Nanobody design against a DUF1819 domain-containing protein

The starting design is a 120-residue nanobody that sits on a DUF1819 domain-containing protein from Gammaproteobacteria, using all three CDR loops.

Target: MNPAKQYLGDIIGGGIMLRESRLIAELLLSEPDVETWSQKIKNENMLQKTSVHSAKRFASTIKKRLEPMGKEFLADFIEADDIYATQLLLIAIMLNSPVVADFMKTELADAHRLCREKLDSHCWMEFYEQRSRVIPELTEYSESSIKKMGNNVIKVLADTQYLESGRSKILQTVFVQPETLAWVKKLEKPELIEALQIGR

Starting design: EVQLVESGGGLVQPGRSLTLSCAASGFTFNISAMGWYRQAPGKQRELVAAIKNGDTEYIDSVRGRFTISRDNAKNSIYLQMNSLRPEDTALYYCARLEFSFTTGRFLPYWGQGTQVTVSS

Numbering is sequential along each chain and follows no antibody scheme. In the binder's CDR1, Thr28 and Ile31 cover a patch around target Leu95 and Leu187. CDR2 and framework Leu47 meet target Met1, while Phe99, Phe101 and Phe106 of CDR3 spread from the target's N-terminus to its Pro98 and Ile135. All structures and binding effects here are computed, not measured.

1. The variant puts tryptophan in place of both Asn53, which rests on target Pro68, and Phe99, which touches target Pro3, Tyr7 and Ile135. Predicted affinity is essentially unchanged, and the starting design remains the current lead. Trp53 adds target Leu95, while Trp99 trades target Pro3 for Pro98. Together, the larger rings seem to rearrange the packing without improving it.

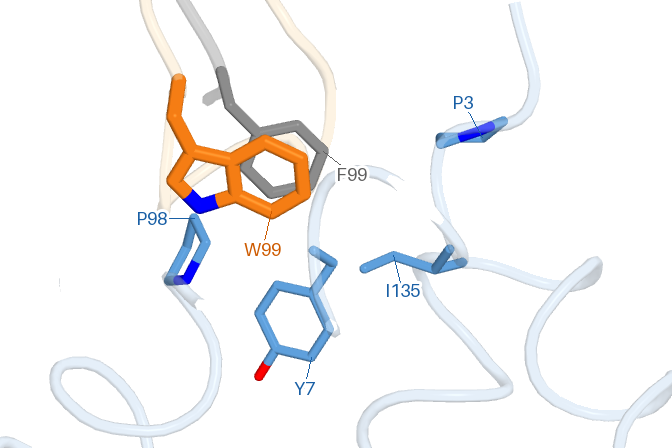
Tryptophan (orange) in place of binder Phe99 (gray), with target Pro3, Tyr7, Pro98 and Ile135 in blue. In every panel, a dashed line is a polar contact in that particular model; the text follows the consensus of the predictions, so the two can differ.

2. Valine goes in place of Ile31, which lies against target Pro68, Leu95, Leu187 and Lys189. Predicted affinity falls, and the change is dropped. Val31 keeps target Pro68 and Leu95 but loses the others, so isoleucine's extra carbon probably helps span this largely nonpolar patch.

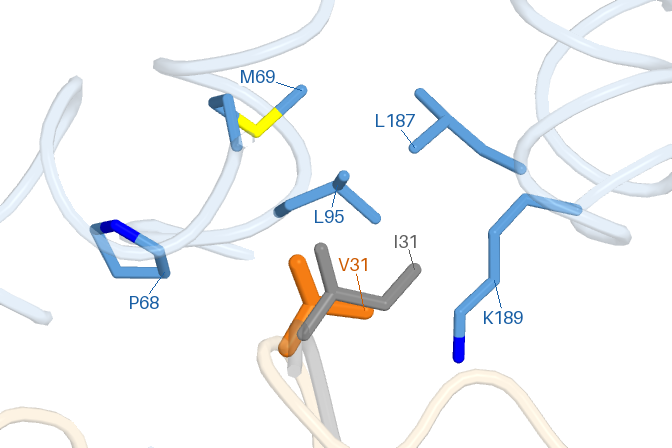
Valine in place of binder Ile31, among target Pro68, Leu95, Leu187 and Lys189.

3. This variant has asparagine in place of Asp55, aspartate in place of Glu57 and tyrosine in place of Phe101. On the target, Asp55 grazes Lys64, Glu57 engages Met1 and the Asn2 backbone, and Phe101 touches Tyr7, Pro98 and Asp102. The combination is predicted to stabilize the complex and becomes the current lead. Asn55 hydrogen-bonds to target Asp10 and Lys64, Asp57 adds a salt bridge to target Lys5, and Tyr101 trades target Tyr7 for Ala101. Binder Lys52 also gains hydrogen bonds to the target backbone. Better polar pairing may contribute, but no change is isolated.

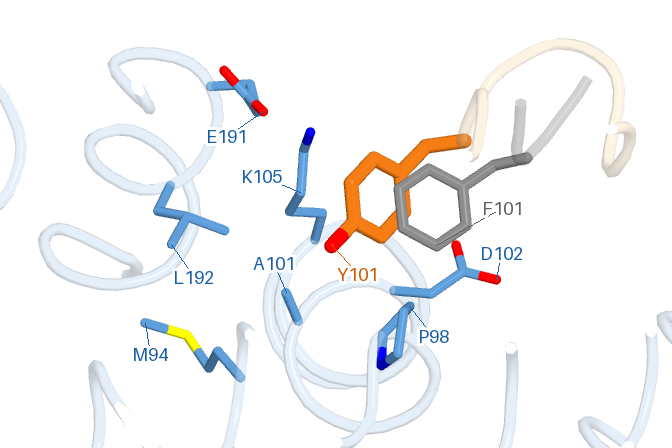
Tyrosine in place of binder Phe101, with target Pro98, Ala101, Asp102, Lys105, Glu191 and Leu192.

4. Valine is tried in place of Thr28, which hydrogen-bonds to target Glu188 and the Leu187 backbone. Predicted affinity rises, and Val28 is carried forward. It sits against the same target residues without hydrogen bonds. Valine resembles threonine in shape, suggesting that nonpolar contact can do the hydroxyl's job here, though the contacts do not explain a net gain.

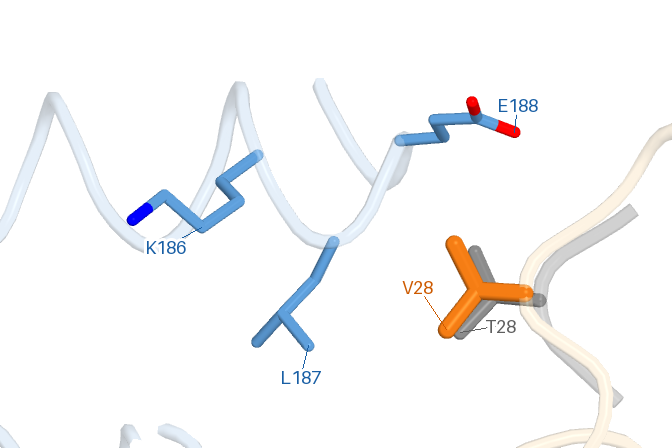
Valine in place of binder Thr28, beside target Lys186, Leu187 and Glu188.

5. The change is proline in place of Gly104, which only brushes target Val134 and Ile135. It is predicted to stabilize the complex and joins the current lead. The ring rests on target Arg131 and Val134, supplying surface that glycine lacks and perhaps stiffening CDR3.

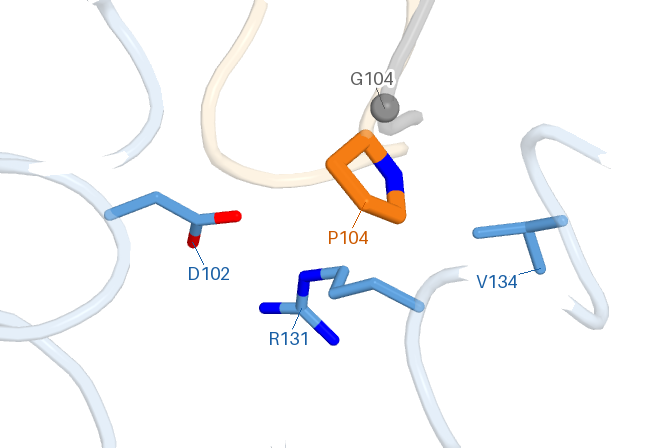
Proline in place of binder Gly104, near target Asp102, Arg131 and Val134.

6. Methionine goes in place of both Ile31 and Pro104, with valine in place of Asn55. On the target, Ile31 spans Pro68, Leu95, Leu187 and Lys189, Pro104 meets Arg131 and Val134, and Asn55 hydrogen-bonds to Lys64. Predicted affinity falls sharply, and the current lead stands. Met31 loses target Pro68, Met104 shifts toward target Tyr7 and Ile135, and Val55 finds no lasting partner. Binder Lys52 also releases the target backbone. The lost CDR2 hydrogen bonds may matter, but any of the changes could be responsible.

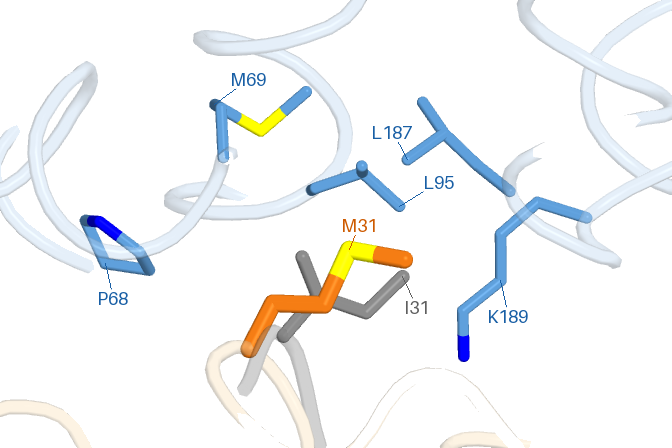
Methionine in place of binder Ile31, among target Pro68, Leu95, Leu187 and Lys189.

7. Asparagine in place of Lys52 accompanies aspartate in place of Asn55. Lys52 hydrogen-bonds to the target backbone at Gln6, Leu95 and Asn96, and Asn55 to target Lys64. Predicted affinity holds about level, and neither change is kept. Asn52 merely grazes target Gln6, while Asp55 forms a salt bridge with target Lys64 but sits near the negative charge of target Asp10. Gains and losses plausibly cancel.

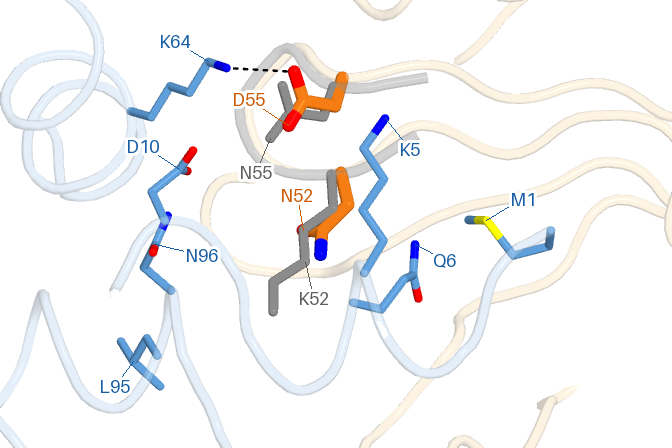
Asparagine in place of binder Lys52 and aspartate in place of Asn55, with target Gln6, Asp10, Lys64 and Asn96.

8. Serine goes in place of Gly26, a CDR1 residue at the fringe of target Glu188. The change is predicted to destabilize the complex strongly and is discarded. Ser26 is just as peripheral, but binder Asn30 loses target Pro68 and binder Tyr101 loses target Pro98. Local contacts do not explain the drop; the loop may need a backbone shape that glycine adopts more easily.

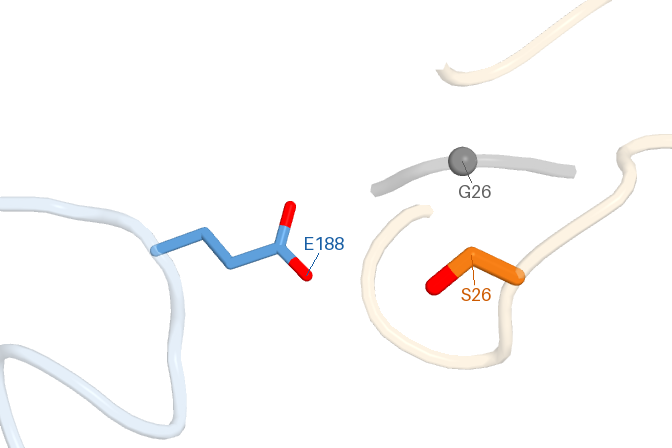
Serine in place of binder Gly26 near target Glu188, with the old binder laid onto the new pose.

9. The variant carries asparagine in place of Phe106, whose ring lies on target Gln6 and Tyr7. Predicted affinity falls, so Phe106 stays. Asn106 hydrogen-bonds to target Gln6 but leaves Tyr7, and binder Tyr101 loses target Glu191 and Leu192. A small amide seems a poor substitute for aromatic packing here.

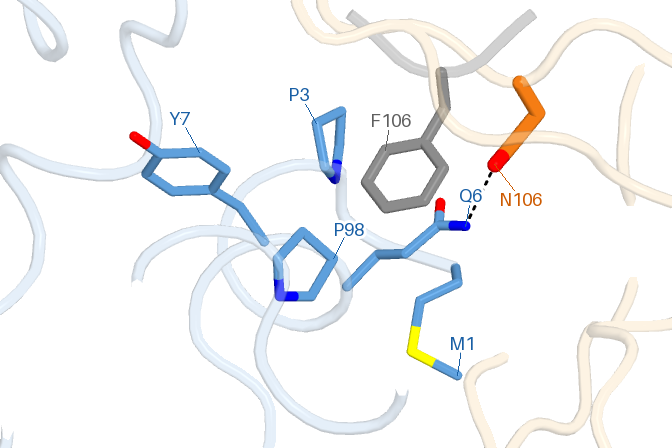
Asparagine in place of binder Phe106, beside target Pro3, Gln6 and Tyr7.

10. Tyrosine in place of Lys52 is paired with isoleucine in place of Leu97. Lys52 hydrogen-bonds to the target backbone at Gln6, Leu95 and Asn96, while Leu97, in CDR3, scarcely reaches target Gln6. Predicted affinity rises, making this the current lead. Tyr52 leans on target Gln6, and Ile97 remains marginal. Binder Asn30 and Asn53 gain hydrogen bonds to the target backbone at Pro68 and Asn96, respectively. The benefit may come from the loops resettling, and neither change can be credited alone.

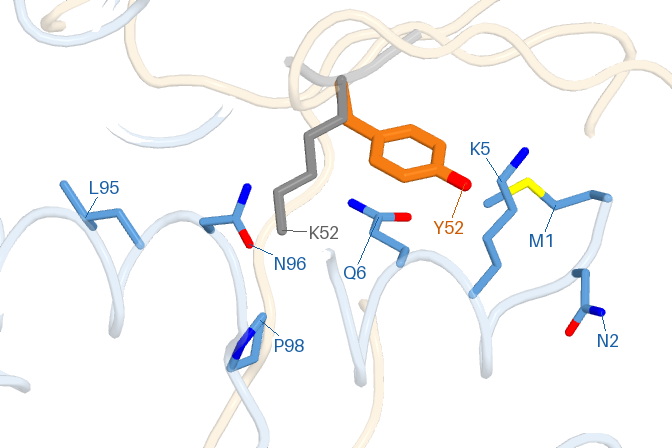
Tyrosine in place of binder Lys52, with target Met1, Gln6, Leu95 and Asn96.

11. Alanine goes in place of Tyr101, which now touches target Ala101, Asp102, Lys105, Glu191 and Leu192. This is predicted to destabilize the complex, and tyrosine is retained. The new alanine meets only target Tyr7, and binder Asp57 loses target Met1 and Asn2. A methyl group is probably too short to reach the helical surface that tyrosine covers.

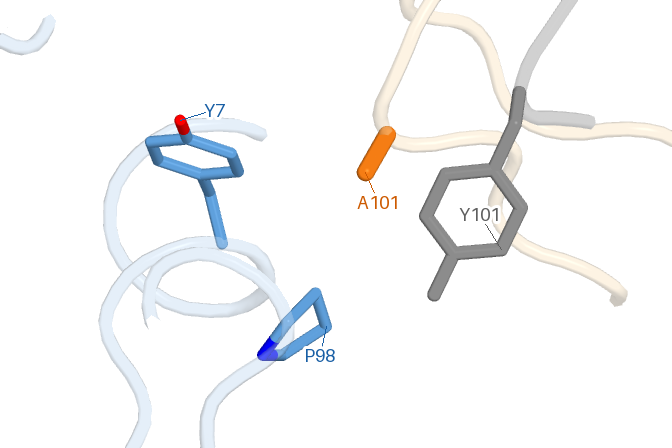
Alanine in place of binder Tyr101 near target Tyr7 and Pro98, with the old binder laid onto the new pose.

12. Serine appears in place of both Asn30 and Tyr101, with threonine in place of Asn55. On the target, Asn30 hydrogen-bonds to the Pro68 backbone, Asn55 to Lys64, and Tyr101 covers the patch around Lys105 and Leu192. Predicted affinity falls, and nothing is carried forward. Ser30 preserves its bond, Thr55 only skims target Lys5 and Lys64, and Ser101 turns to target Tyr7 and Arg131. The losses at binder positions 55 and 101 are the likelier causes.

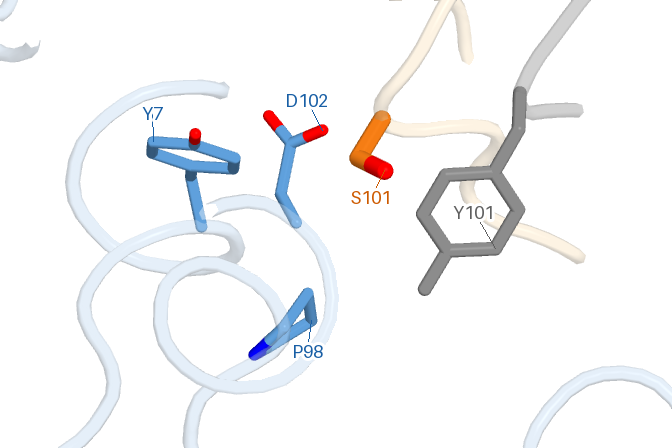
Serine in place of binder Tyr101 near target Tyr7, Pro98 and Asp102, with the old binder laid onto the new pose.

13. This variant combines serine in place of Asn30, valine in place of Ile31 and glycine in place of Asn53. The asparagines hydrogen-bond to the target backbone at Pro68 and Asn96, and Ile31 touches target Met69, Leu95, Leu187 and Lys189. Predicted affinity hardly moves, leaving the current lead in place. Ser30 keeps its bond, Gly53 loses target Asn96, and binder Asn55 gains a hydrogen bond to target Asp10. Unlike in variant 2, Val31 still reaches target Leu187, which may be why it is tolerated.

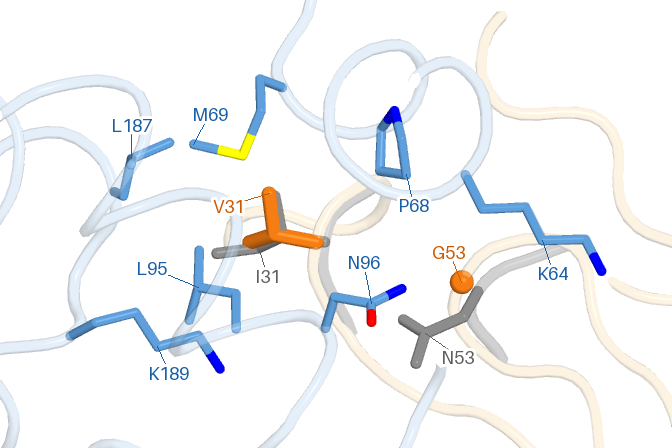
Valine in place of binder Ile31 and glycine in place of Asn53, with target Met69, Leu95, Asn96 and Leu187.

14. Tryptophan goes in place of Ile31, on the patch around target Leu95 and Leu187, and leucine in place of Tyr52, against target Gln6. The pair is predicted to destabilize the complex greatly and is set aside. Leu52 keeps target Gln6, but Trp31 loses target Leu187 and Lys189. Binder Val28 and Asn53 also come away from target Leu187 and Asn96, respectively. The bulky indole may displace the loops, although leucine could share the blame.

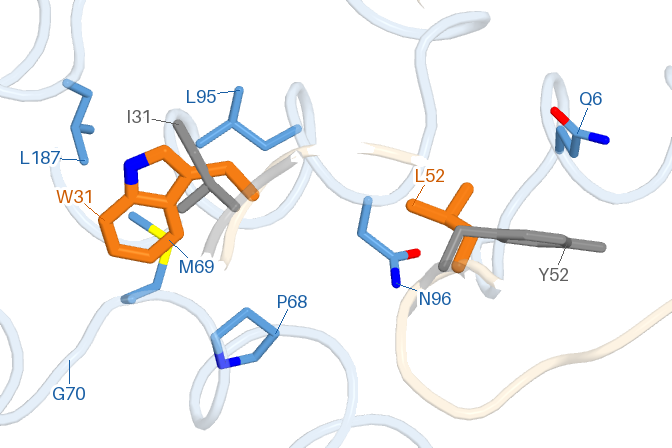
Tryptophan in place of binder Ile31 and leucine in place of Tyr52, with target Gln6, Pro68, Met69 and Leu95.

15. The sole change is serine in place of Asn30, which hydrogen-bonds to the backbone of target Pro68. Predicted affinity stays about the same, and Asn30 remains. Ser30 makes the same bond, suggesting that either small polar residue serves.

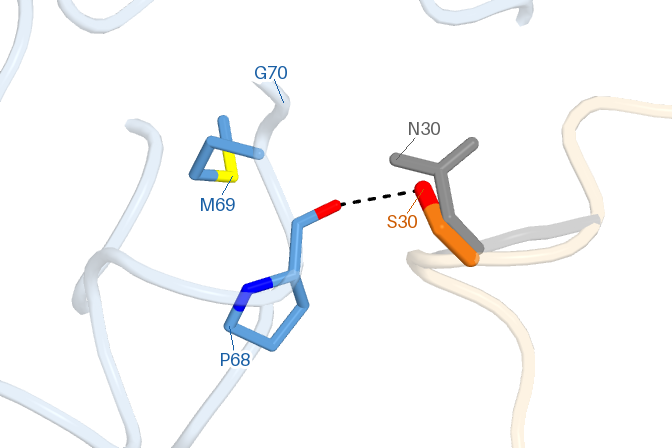
Serine in place of binder Asn30, beside target Pro68, Met69 and Gly70.

16. Glycine in place of Asn30 comes with phenylalanine in place of Tyr101. Asn30 bonds to the target's Pro68 backbone, and Tyr101 covers target Ala101, Asp102, Lys105, Glu191 and Leu192. Predicted affinity falls, and both changes are dropped. Gly30 loses its bond, and Phe101 settles on target Tyr7, Pro98 and Asp102. Binder Glu98 also loses a salt bridge to target Lys189. Tyrosine's hydroxyl may help position the ring, but its effect cannot be separated from the glycine's.

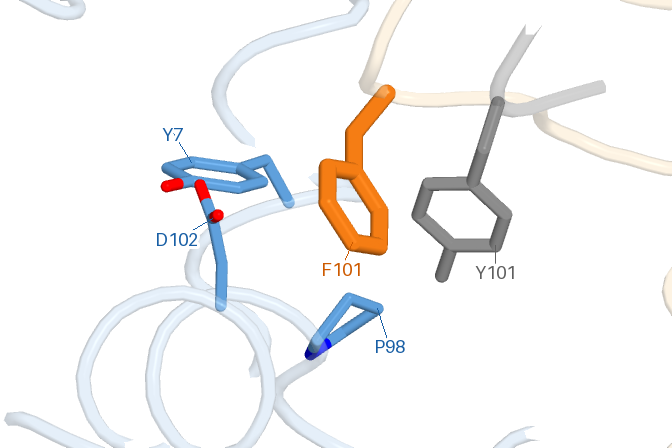
Phenylalanine in place of binder Tyr101 near target Tyr7, Pro98 and Asp102, with the old binder laid onto the new pose.

17. CDR3 receives asparagine in place of Ile97 and valine in place of both Tyr101 and Phe106. On the target, Ile97 grazes Gln6, Tyr101 covers the patch around Lys105 and Leu192, and Phe106 lies on Pro3, Gln6 and Tyr7. Predicted affinity falls steeply, and the current lead is unchanged. The binder shifts position, Asn97 and Val101 make no consistent contact, and Val106 moves to target Pro98. Removing both rings probably deprives CDR3 of the packing that seats it.

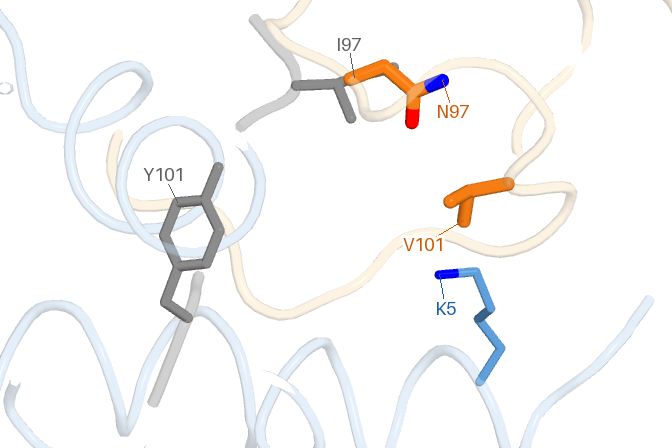
Valine in place of binder Tyr101 and asparagine in place of Ile97, with target Lys5 and the old binder laid onto the new pose.

18. Threonine goes in place of Val28, which rests on target Leu187 and Glu188. Predicted affinity is little altered, and Val28 stays. Thr28 restores hydrogen bonds to both target residues. Valine's advantage in variant 4 therefore seems to depend on the surrounding design, or to be less secure than it looked.

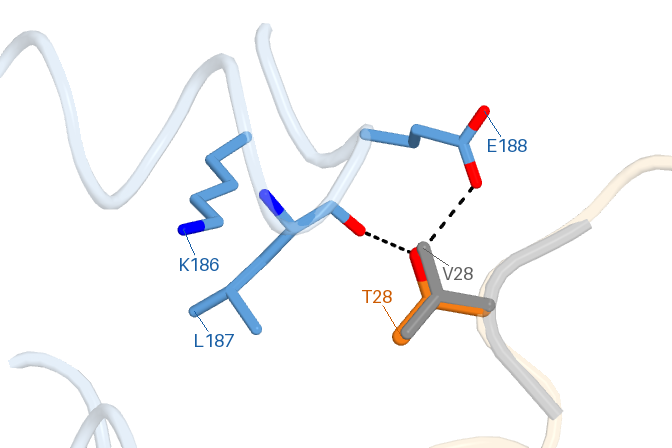
Threonine in place of binder Val28, beside target Lys186, Leu187 and Glu188.

The best design overall is variant 10: EVQLVESGGGLVQPGRSLTLSCAASGFVFNISAMGWYRQAPGKQRELVAAIYNGNTDYIDSVRGRFTISRDNAKNSIYLQMNSLRPEDTALYYCARIEFSYTTPRFLPYWGQGTQVTVSS

It differs from the start by Val28, Tyr52, Asn55, Asp57, Ile97, Tyr101 and Pro104. Its predicted affinity is far higher, and its interface is modelled with confidence.

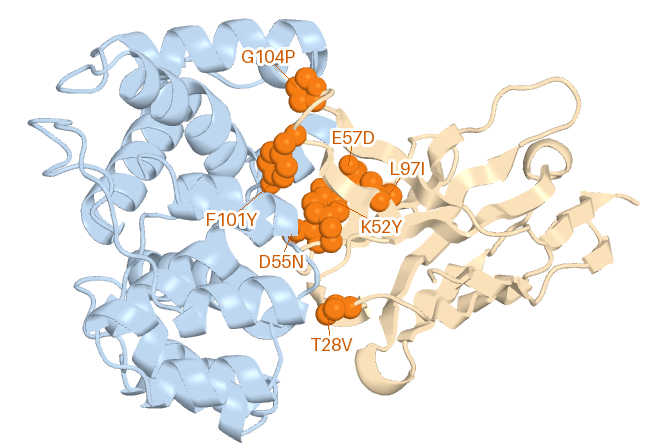
The final complex, with the target pale blue, the binder pale orange and side chains that differ from the start as orange spheres.

The predictions favor an aromatic CDR3, with tyrosine at binder position 101 reaching target Lys105, Glu191 and Leu192, and Phe99 and Phe106 lying around target Tyr7. Proline suits binder position 104, against target Arg131 and Val134. In CDR1, they favor glycine at 26 and isoleucine at 31, the latter spanning target Leu95, Leu187 and Lys189. Binder position 28 accepts valine or threonine, and 30 accepts asparagine or serine. In CDR2, where the evidence comes only from combined changes, they favor Tyr52 on target Gln6, a polar partner for target Lys64 at 55, and Asp57 at the target's N-terminus.

On the binder, the predictions argue against serine at 26 and small side chains at 101 or 106. Valine at 31 is unreliable. Methionine or tryptophan at 31, valine at 55 and methionine at 104 also deserve caution, although each appears only alongside other changes.